Researcher: The target is a chordate Prospero domain-containing protein, with this sequence: GLTAQHLKKSKLMFFFTRYPCVTTLKSYFSDVQFSRSTTSQLIKWFSNFREFYYMQIERFAREAVCDGVEETTDLVVDRDSELFHVLNIHYNKSNDFQIPQRFLEVTTTALREFFGIVRCNNDLETGWKKIIYKVI

The starting minibinder is: GDEFIEKLEELPDDAFIMAVYGLFYYLFENPSKKLKDAIARLIKRKAKKVKDPKKRRWLEDKAERYERIYIIED

The two are predicted to dock like this:
Amino acid sequence: GLTAQHLKKSKLMFFFTRYPCVTTLKSYFSDVQFSRSTTSQLIKWFSNFREFYYMQIERFAREAVCDGVEETTDLVVDRDSELFHVLNIHYNKSNDFQIPQRFLEVTTTALREFFGIVRCNNDLETGWKKIIYKVI
Amino acid sequence: GDEFIEKLEELPDDAFIMAVYGLFYYLFENPSKKLKDAIARLIKRKAKKVKDPKKRRWLEDKAERYERIYIIED
């Protein structure tokens, strides 16, 4: 069955793939006898990893809109970013793995995409951000 | 606990929307089916009070998203 070591490995694997297919899972977990139960459990683990990942990116995108960021190119996820810190704590708790630069690039792209979506909806909804900044 | 979470329903709509992210983070730090269900119910109740149809839909979508989170209790 799946162990705590497998859970740790799967979280680190998330830095490389958000949507592993069954073939990829089998190649990474060659020490596991795959059954429907084991496959289902791994799929659910990655579903949870994606939920956390995208929710945090959406949160930070919405905060950037609220903070008045105007240029998407100003949104960069690097090793000093609060978003990076949040993700590192969740997926790399022991902090014993060097997160790949590609993950930061993918996350930056995702953050910028979420920012665009959130900003468009926010502009349609209220203009409340401009009103708040006038008062402050 | 649960009473604190229930009082979040009284927040203005935009403050509640931001609180949804905090509730999500709290659930991942303190996983339980009881907590997940309480948060989803809270979001659904709040959505019924929200007049803005886009904000109501957003809240409804988030509640469904919370319901789909897989909790493994020991």

Modeller: All structures and outcomes here are computed rather than measured, so real binding may differ.

Researcher: Suppose Y21R/R65M/I72L is introduced into the binder. What happens to its binding?

Modeller: It likely weakens sharply. In the starting design, Y21 on helix 2 lies against target M55, E58, R59 and R62, hydrogen-bonding to E58 and R62. Binder R65 on helix 4 forms salt bridges with target E51 and E58, and I72 in the tail touches target W45. The variant has no reliable placement, but losing the ring and the salt bridges is a plausible cause.

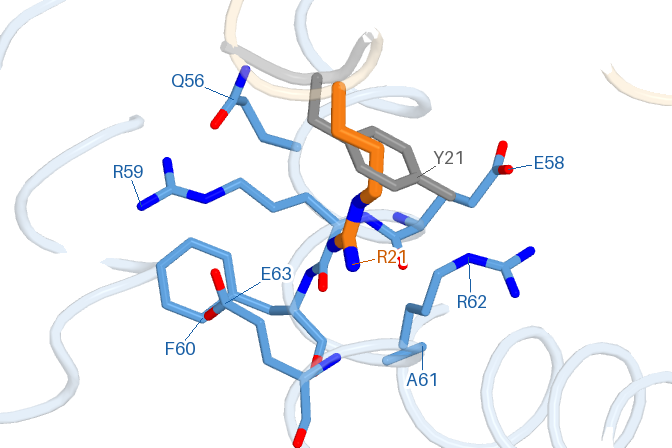
Y21R overlaid on the earlier pose near target E58, R59 and R62, with the old side chain gray, the new one orange and target residues blue. The close-ups each come from a single predicted structure, whose polar contacts are dashed; the text counts only contacts that most of the models share.

Researcher: If we swap in Y21F/K62L/R65V, does the binder hold on any differently?

Modeller: Yes, it is predicted to lose much of its hold, and its position becomes uncertain. Binder K62 normally rests on target M55 and pairs with E58. These mutations strip the hydroxyl and the positive charges that engage E58, which probably needs polar partners.

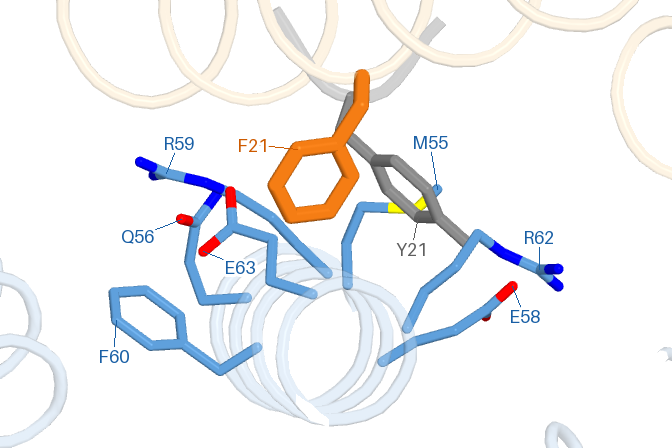
Y21F overlaid on the earlier pose near target M55, E58, R59 and R62.

Researcher: After F4D/G22D/Y70F, does the binder attach better than before?

Modeller: Yes, it is predicted to attach better. Binder G22 has no steady contact, whereas D22 forms a salt bridge with target R59. In the tail, F70 keeps the tyrosine's contact with target K44 and backbone hydrogen bond to N48, and also settles against S47 and N48. Position 4 stays off the interface. The new charge pair and closer fit may both help. This becomes the best design so far, and all three mutations carry forward.

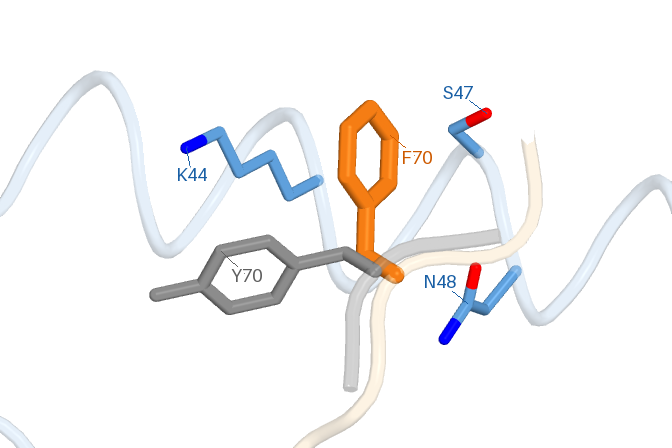
Y70F beside target K44, S47 and N48.

Researcher: What would Y21V/Y25K/K54H do to that design?

Modeller: Binding would probably be far weaker, with no dependable placement. Valine lacks the reach and hydroxyl of binder Y21. Lysine replaces Y25, bringing charge to hydrophobic target F52 and V86. Binder K54 touches target L124 and pairs with E125, which a mostly neutral histidine would do poorly.

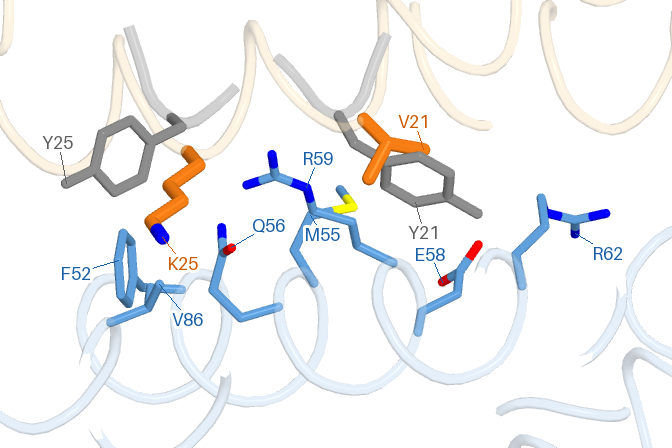
Y21V and Y25K overlaid on the earlier pose near target F52, M55, E58, R62 and V86.

Researcher: Does D22Q/F28L/R65H change the binder's hold?

Modeller: Yes, the expected hold is much poorer, and the model cannot settle on an arrangement. Binder F28 sits against target N48, F52 and H90, where leucine would offer less surface. The other mutations remove charges paired with target R59, E51 and E58. Any of these losses could matter.

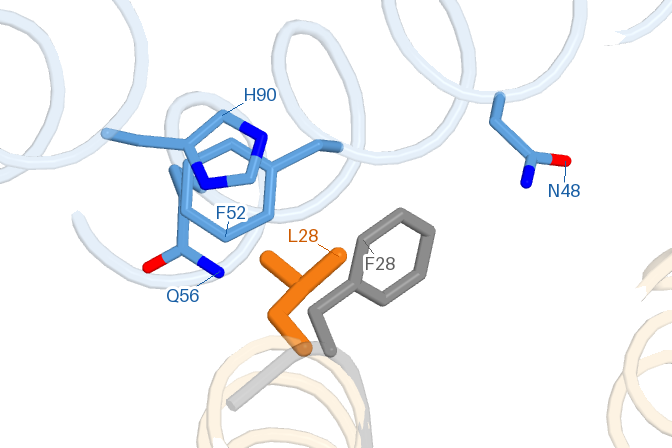
F28L overlaid on the earlier pose near target N48, F52 and H90.

Researcher: Does the binder attach better with M18K/W58R/F70L?

Modeller: No, far less well, by prediction. Binder R58 keeps the tryptophan's contact with target L124 and adds a hydrogen bond to N121 and a salt bridge with D123, but approaches the like-charged R62. Binder K18 loses methionine's contact with that same arginine, and L70 no longer nestles against target S47 and N48. The added polar bonds apparently fail to compensate.

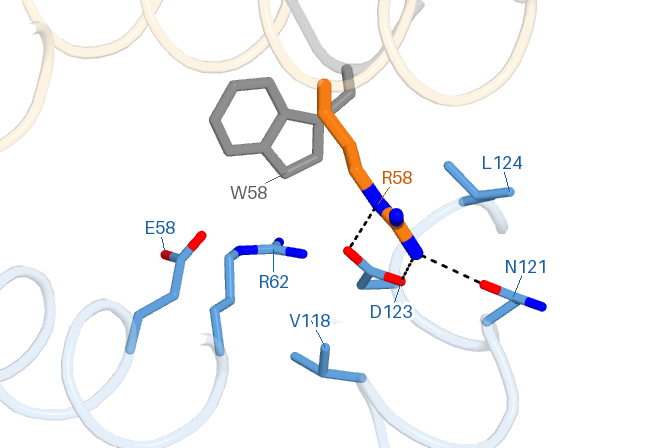
W58R among target R62, N121, D123 and L124.

Researcher: Suppose we introduce K62A/I69W/F70L. What happens?

Modeller: Binding likely drops steeply. Alanine cannot reach target M55 and E58 as binder K62 does. In the tail, bulky tryptophan replaces I69, which only grazes target N48, and position 70 loses its ring. Without a trustworthy structure, I cannot say which matters most.

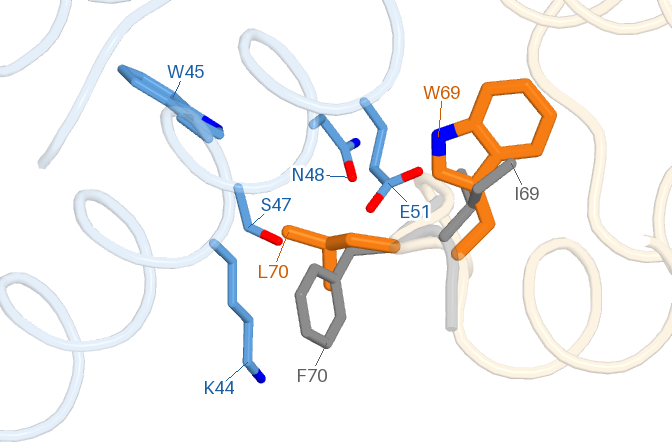
F70L and I69W overlaid on the earlier pose near target K44, S47, N48 and E51.

Researcher: With Y21F/Y25F/F28Y swapped in, does it hold any differently?

Modeller: Yes, it is expected to hold far more weakly. Binder F21 keeps the same neighbours but cannot hydrogen-bond to target E58 and R62. Binder F25 and Y28 both stay on target F52 while losing V86 and H90 respectively, and binder R65 loses its salt bridge with E58. Every ring survives, which suggests that hydroxyl placement matters here.

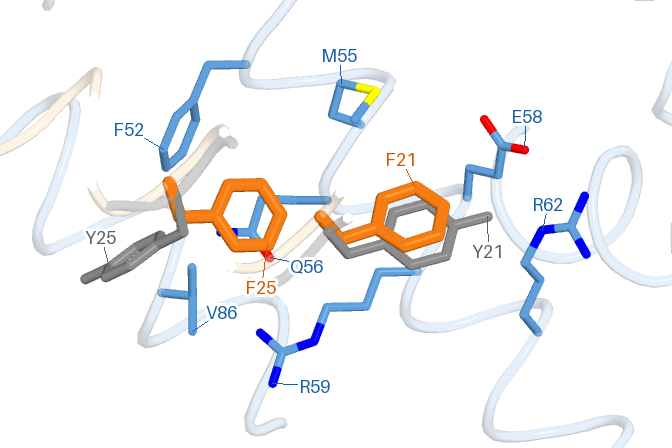
Y21F and Y25F beside target F52, M55, E58, R62 and V86.

Researcher: Is attachment better after Y21S/D22E/F28V?

Modeller: No, it is predicted to be much worse, with no clear docking position. Serine keeps a hydroxyl at binder position 21 but is probably too short to reach target E58 and R62. Valine removes the ring beside target F52. D22E preserves the charge facing target R59, though its own effect is unknown.

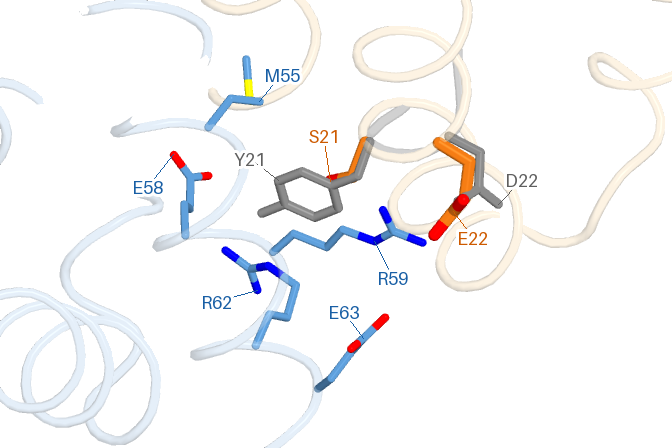
Y21S and D22E overlaid on the earlier pose near target E58, R59 and R62.

Researcher: What would happen with Y21T/F70Q/I72Y?

Modeller: Binding would probably fall a long way, and the placement is unreliable. Like serine, threonine lacks tyrosine's span. In the binder's tail, glutamine replaces the ring against target K44, S47 and N48, while tyrosine may be too bulky beside target W45.

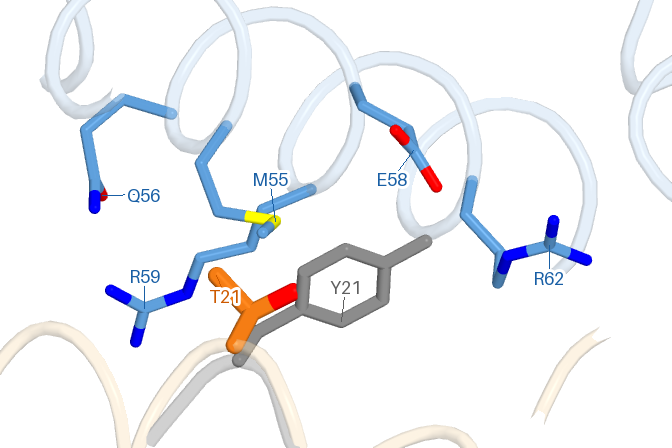
Y21T overlaid on the earlier pose near target M55, E58, R59 and R62.

Researcher: Does swapping in F28Q/W58Q/R65H alter the hold?

Modeller: Yes, the predicted hold is greatly reduced, with no convincing arrangement. Glutamines replace the binder's rings against target F52 and L124, presumably covering those hydrophobic residues less well. Histidine would ease binder R65's possible repulsion from target K129, but probably forfeits its salt bridges with E51 and E58.

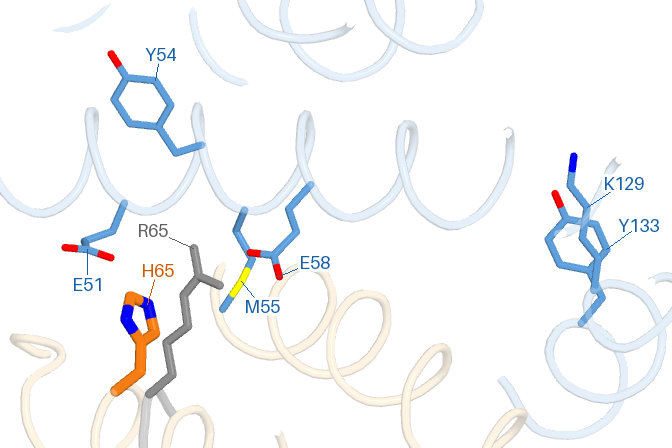
R65H near target E51, E58 and K129.

Researcher: After Y21F/F24L/K62A, does it attach better?

Modeller: No, it is expected to attach far less well, and its position is unresolved. Binder F24 lies across target E51, F52 and M55. Shrinking both it and K62 may leave M55 poorly covered, while target E58 loses its bonds to binder positions 21 and 62.

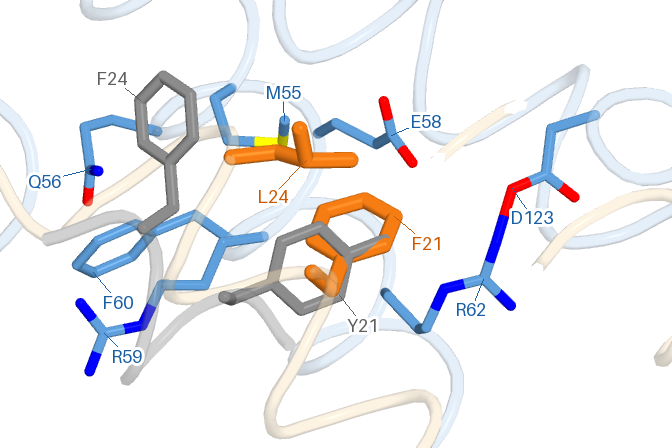
Y21F and F24L overlaid on the earlier pose near target M55, E58, R59 and R62.

Researcher: Suppose M18N/Y25F/F28V goes in. How does binding respond?

Modeller: It likely weakens greatly. The binder shifts, and its F25 trades target V86 for M55, Q56 and R59 while staying on F52. Binder V28 retains only target F52, N18 just brushes R62, and D22 loses its salt bridge with R59. The smaller side chains may let helix 2 slip.

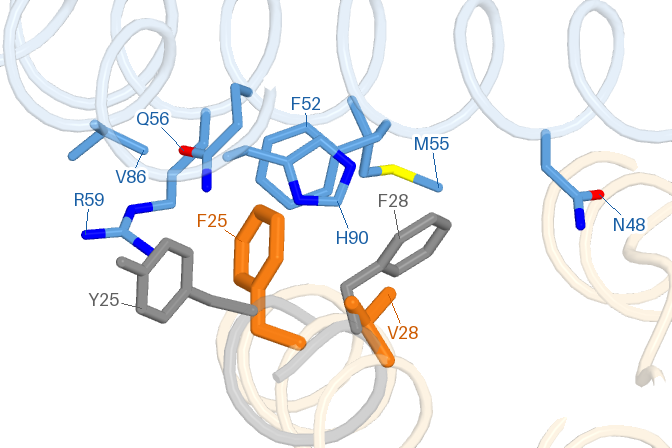
Y25F and F28V near target F52, M55, Q56, R59 and H90.

Researcher: Does the Y25W/K55M/F70H variant hold on any differently?

Modeller: Yes, much more loosely in the prediction, with no credible placement. Tryptophan may crowd binder Y25's spot against target F52 and V86, and histidine puts a smaller, more polar ring by target K44. Binder K55 hardly meets target L124, so contacts say little about that mutation.

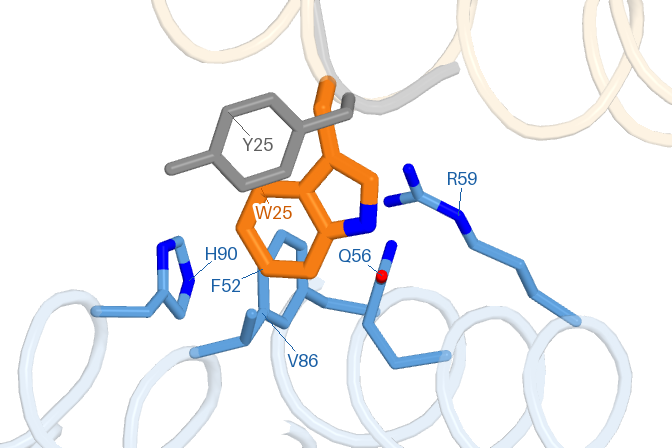
Y25W overlaid on the earlier pose near target F52 and V86.

Researcher: Does the binder attach better after F24W/K54R/I71L?

Modeller: Yes, the model expects better attachment. Binder W24 gives up target F52 but keeps E51 and M55, and hydrogen-bonds to E51's backbone, which phenylalanine cannot do. Binder R54 exchanges target L124 and E125 for a hydrogen bond to N121's backbone. Binder position 71, previously clear of the target, now skims N48.

Elsewhere, binder F28 and I69 gain contact with target E51, and E29 hydrogen-bonds to target H90, although F70 loses its packing against N48. The new hydrogen bonds plausibly help, but no mutation is tested alone. All three carry forward in the best design so far.

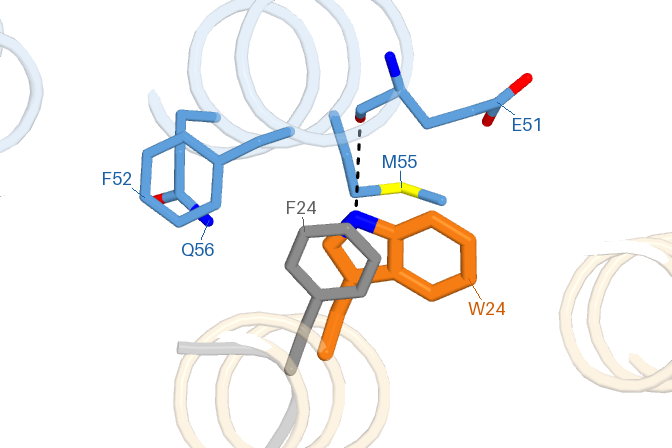
F24W beside target E51, F52 and M55.

Researcher: What would K7N/A15R/L71A do to it?

Modeller: Binding would probably be much weaker. Binder positions 7 and 15 have no steady target contact before or after, and A71 loses only a light touch on target N48. Yet binder F28 and I69 leave target E51, and R65 leaves M55, while W58 regains L124. The mutated residues' own contacts do not explain so large a drop.

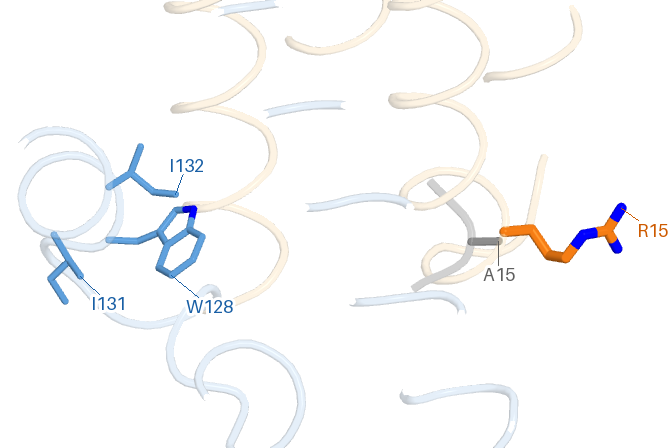
A15R with target W128, I131 and I132.

Researcher: If we swap in M18N/I69M/I72V, does the hold change?

Modeller: Yes, it is predicted to weaken greatly. Binder M69 still touches target E51, and V72 keeps L7, W45 and N48. However, binder N18 only grazes target R62, where methionine rests against R62 and E63. The binder shifts, gaining contact with target L124 and S47 but losing W24's and E29's hydrogen bonds and K62's contact with target M55. Both M18N variants shift, hinting that methionine steadies helix 2, though neither isolates it.

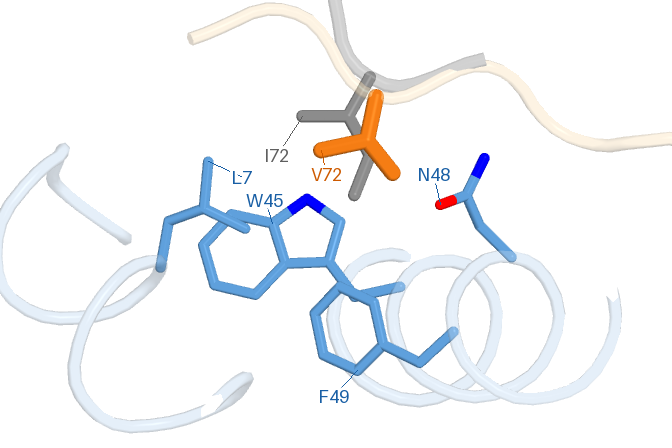
I72V beside target L7, W45 and N48.

Researcher: Which design comes out best overall?

Modeller: The one combining F4D/G22D/Y70F with F24W/K54R/I71L. It is predicted to bind far better than the start, with a confidently modelled interface. Its sequence is: GDEDIEKLEELPDDAFIMAVYDLWYYLFENPSKKLKDAIARLIKRKAKKVKDPRKRRWLEDKAERYERIFLIED

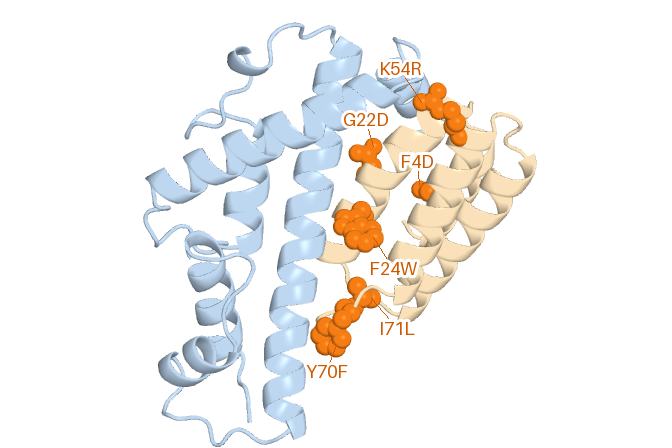
The final complex, with the target pale blue, the binder pale orange and side chains that differ from the start as orange spheres.

Researcher: What does this target want from a binder?

Modeller: The predictions favor an aromatic face on binder helix 2: Y21 hydrogen-bonding to target E58 and R62, W24 against E51 and M55, and Y25 and F28 around F52. Beside these, they favor binder M18 against target R62, and acidic D22 and E29 facing R59 and H90.

On binder helix 4, they favor long, positive side chains: K62 and R65 for target E58 and E51, and R54 reaching N121's backbone. The tail does best with hydrophobic I69, F70 and I72 against target E51, K44 and W45.

They disfavor shrinking the rings, moving their hydroxyls, removing the paired charges or making binder position 18 polar. Since every trial combines mutations, each single-position preference remains an inference.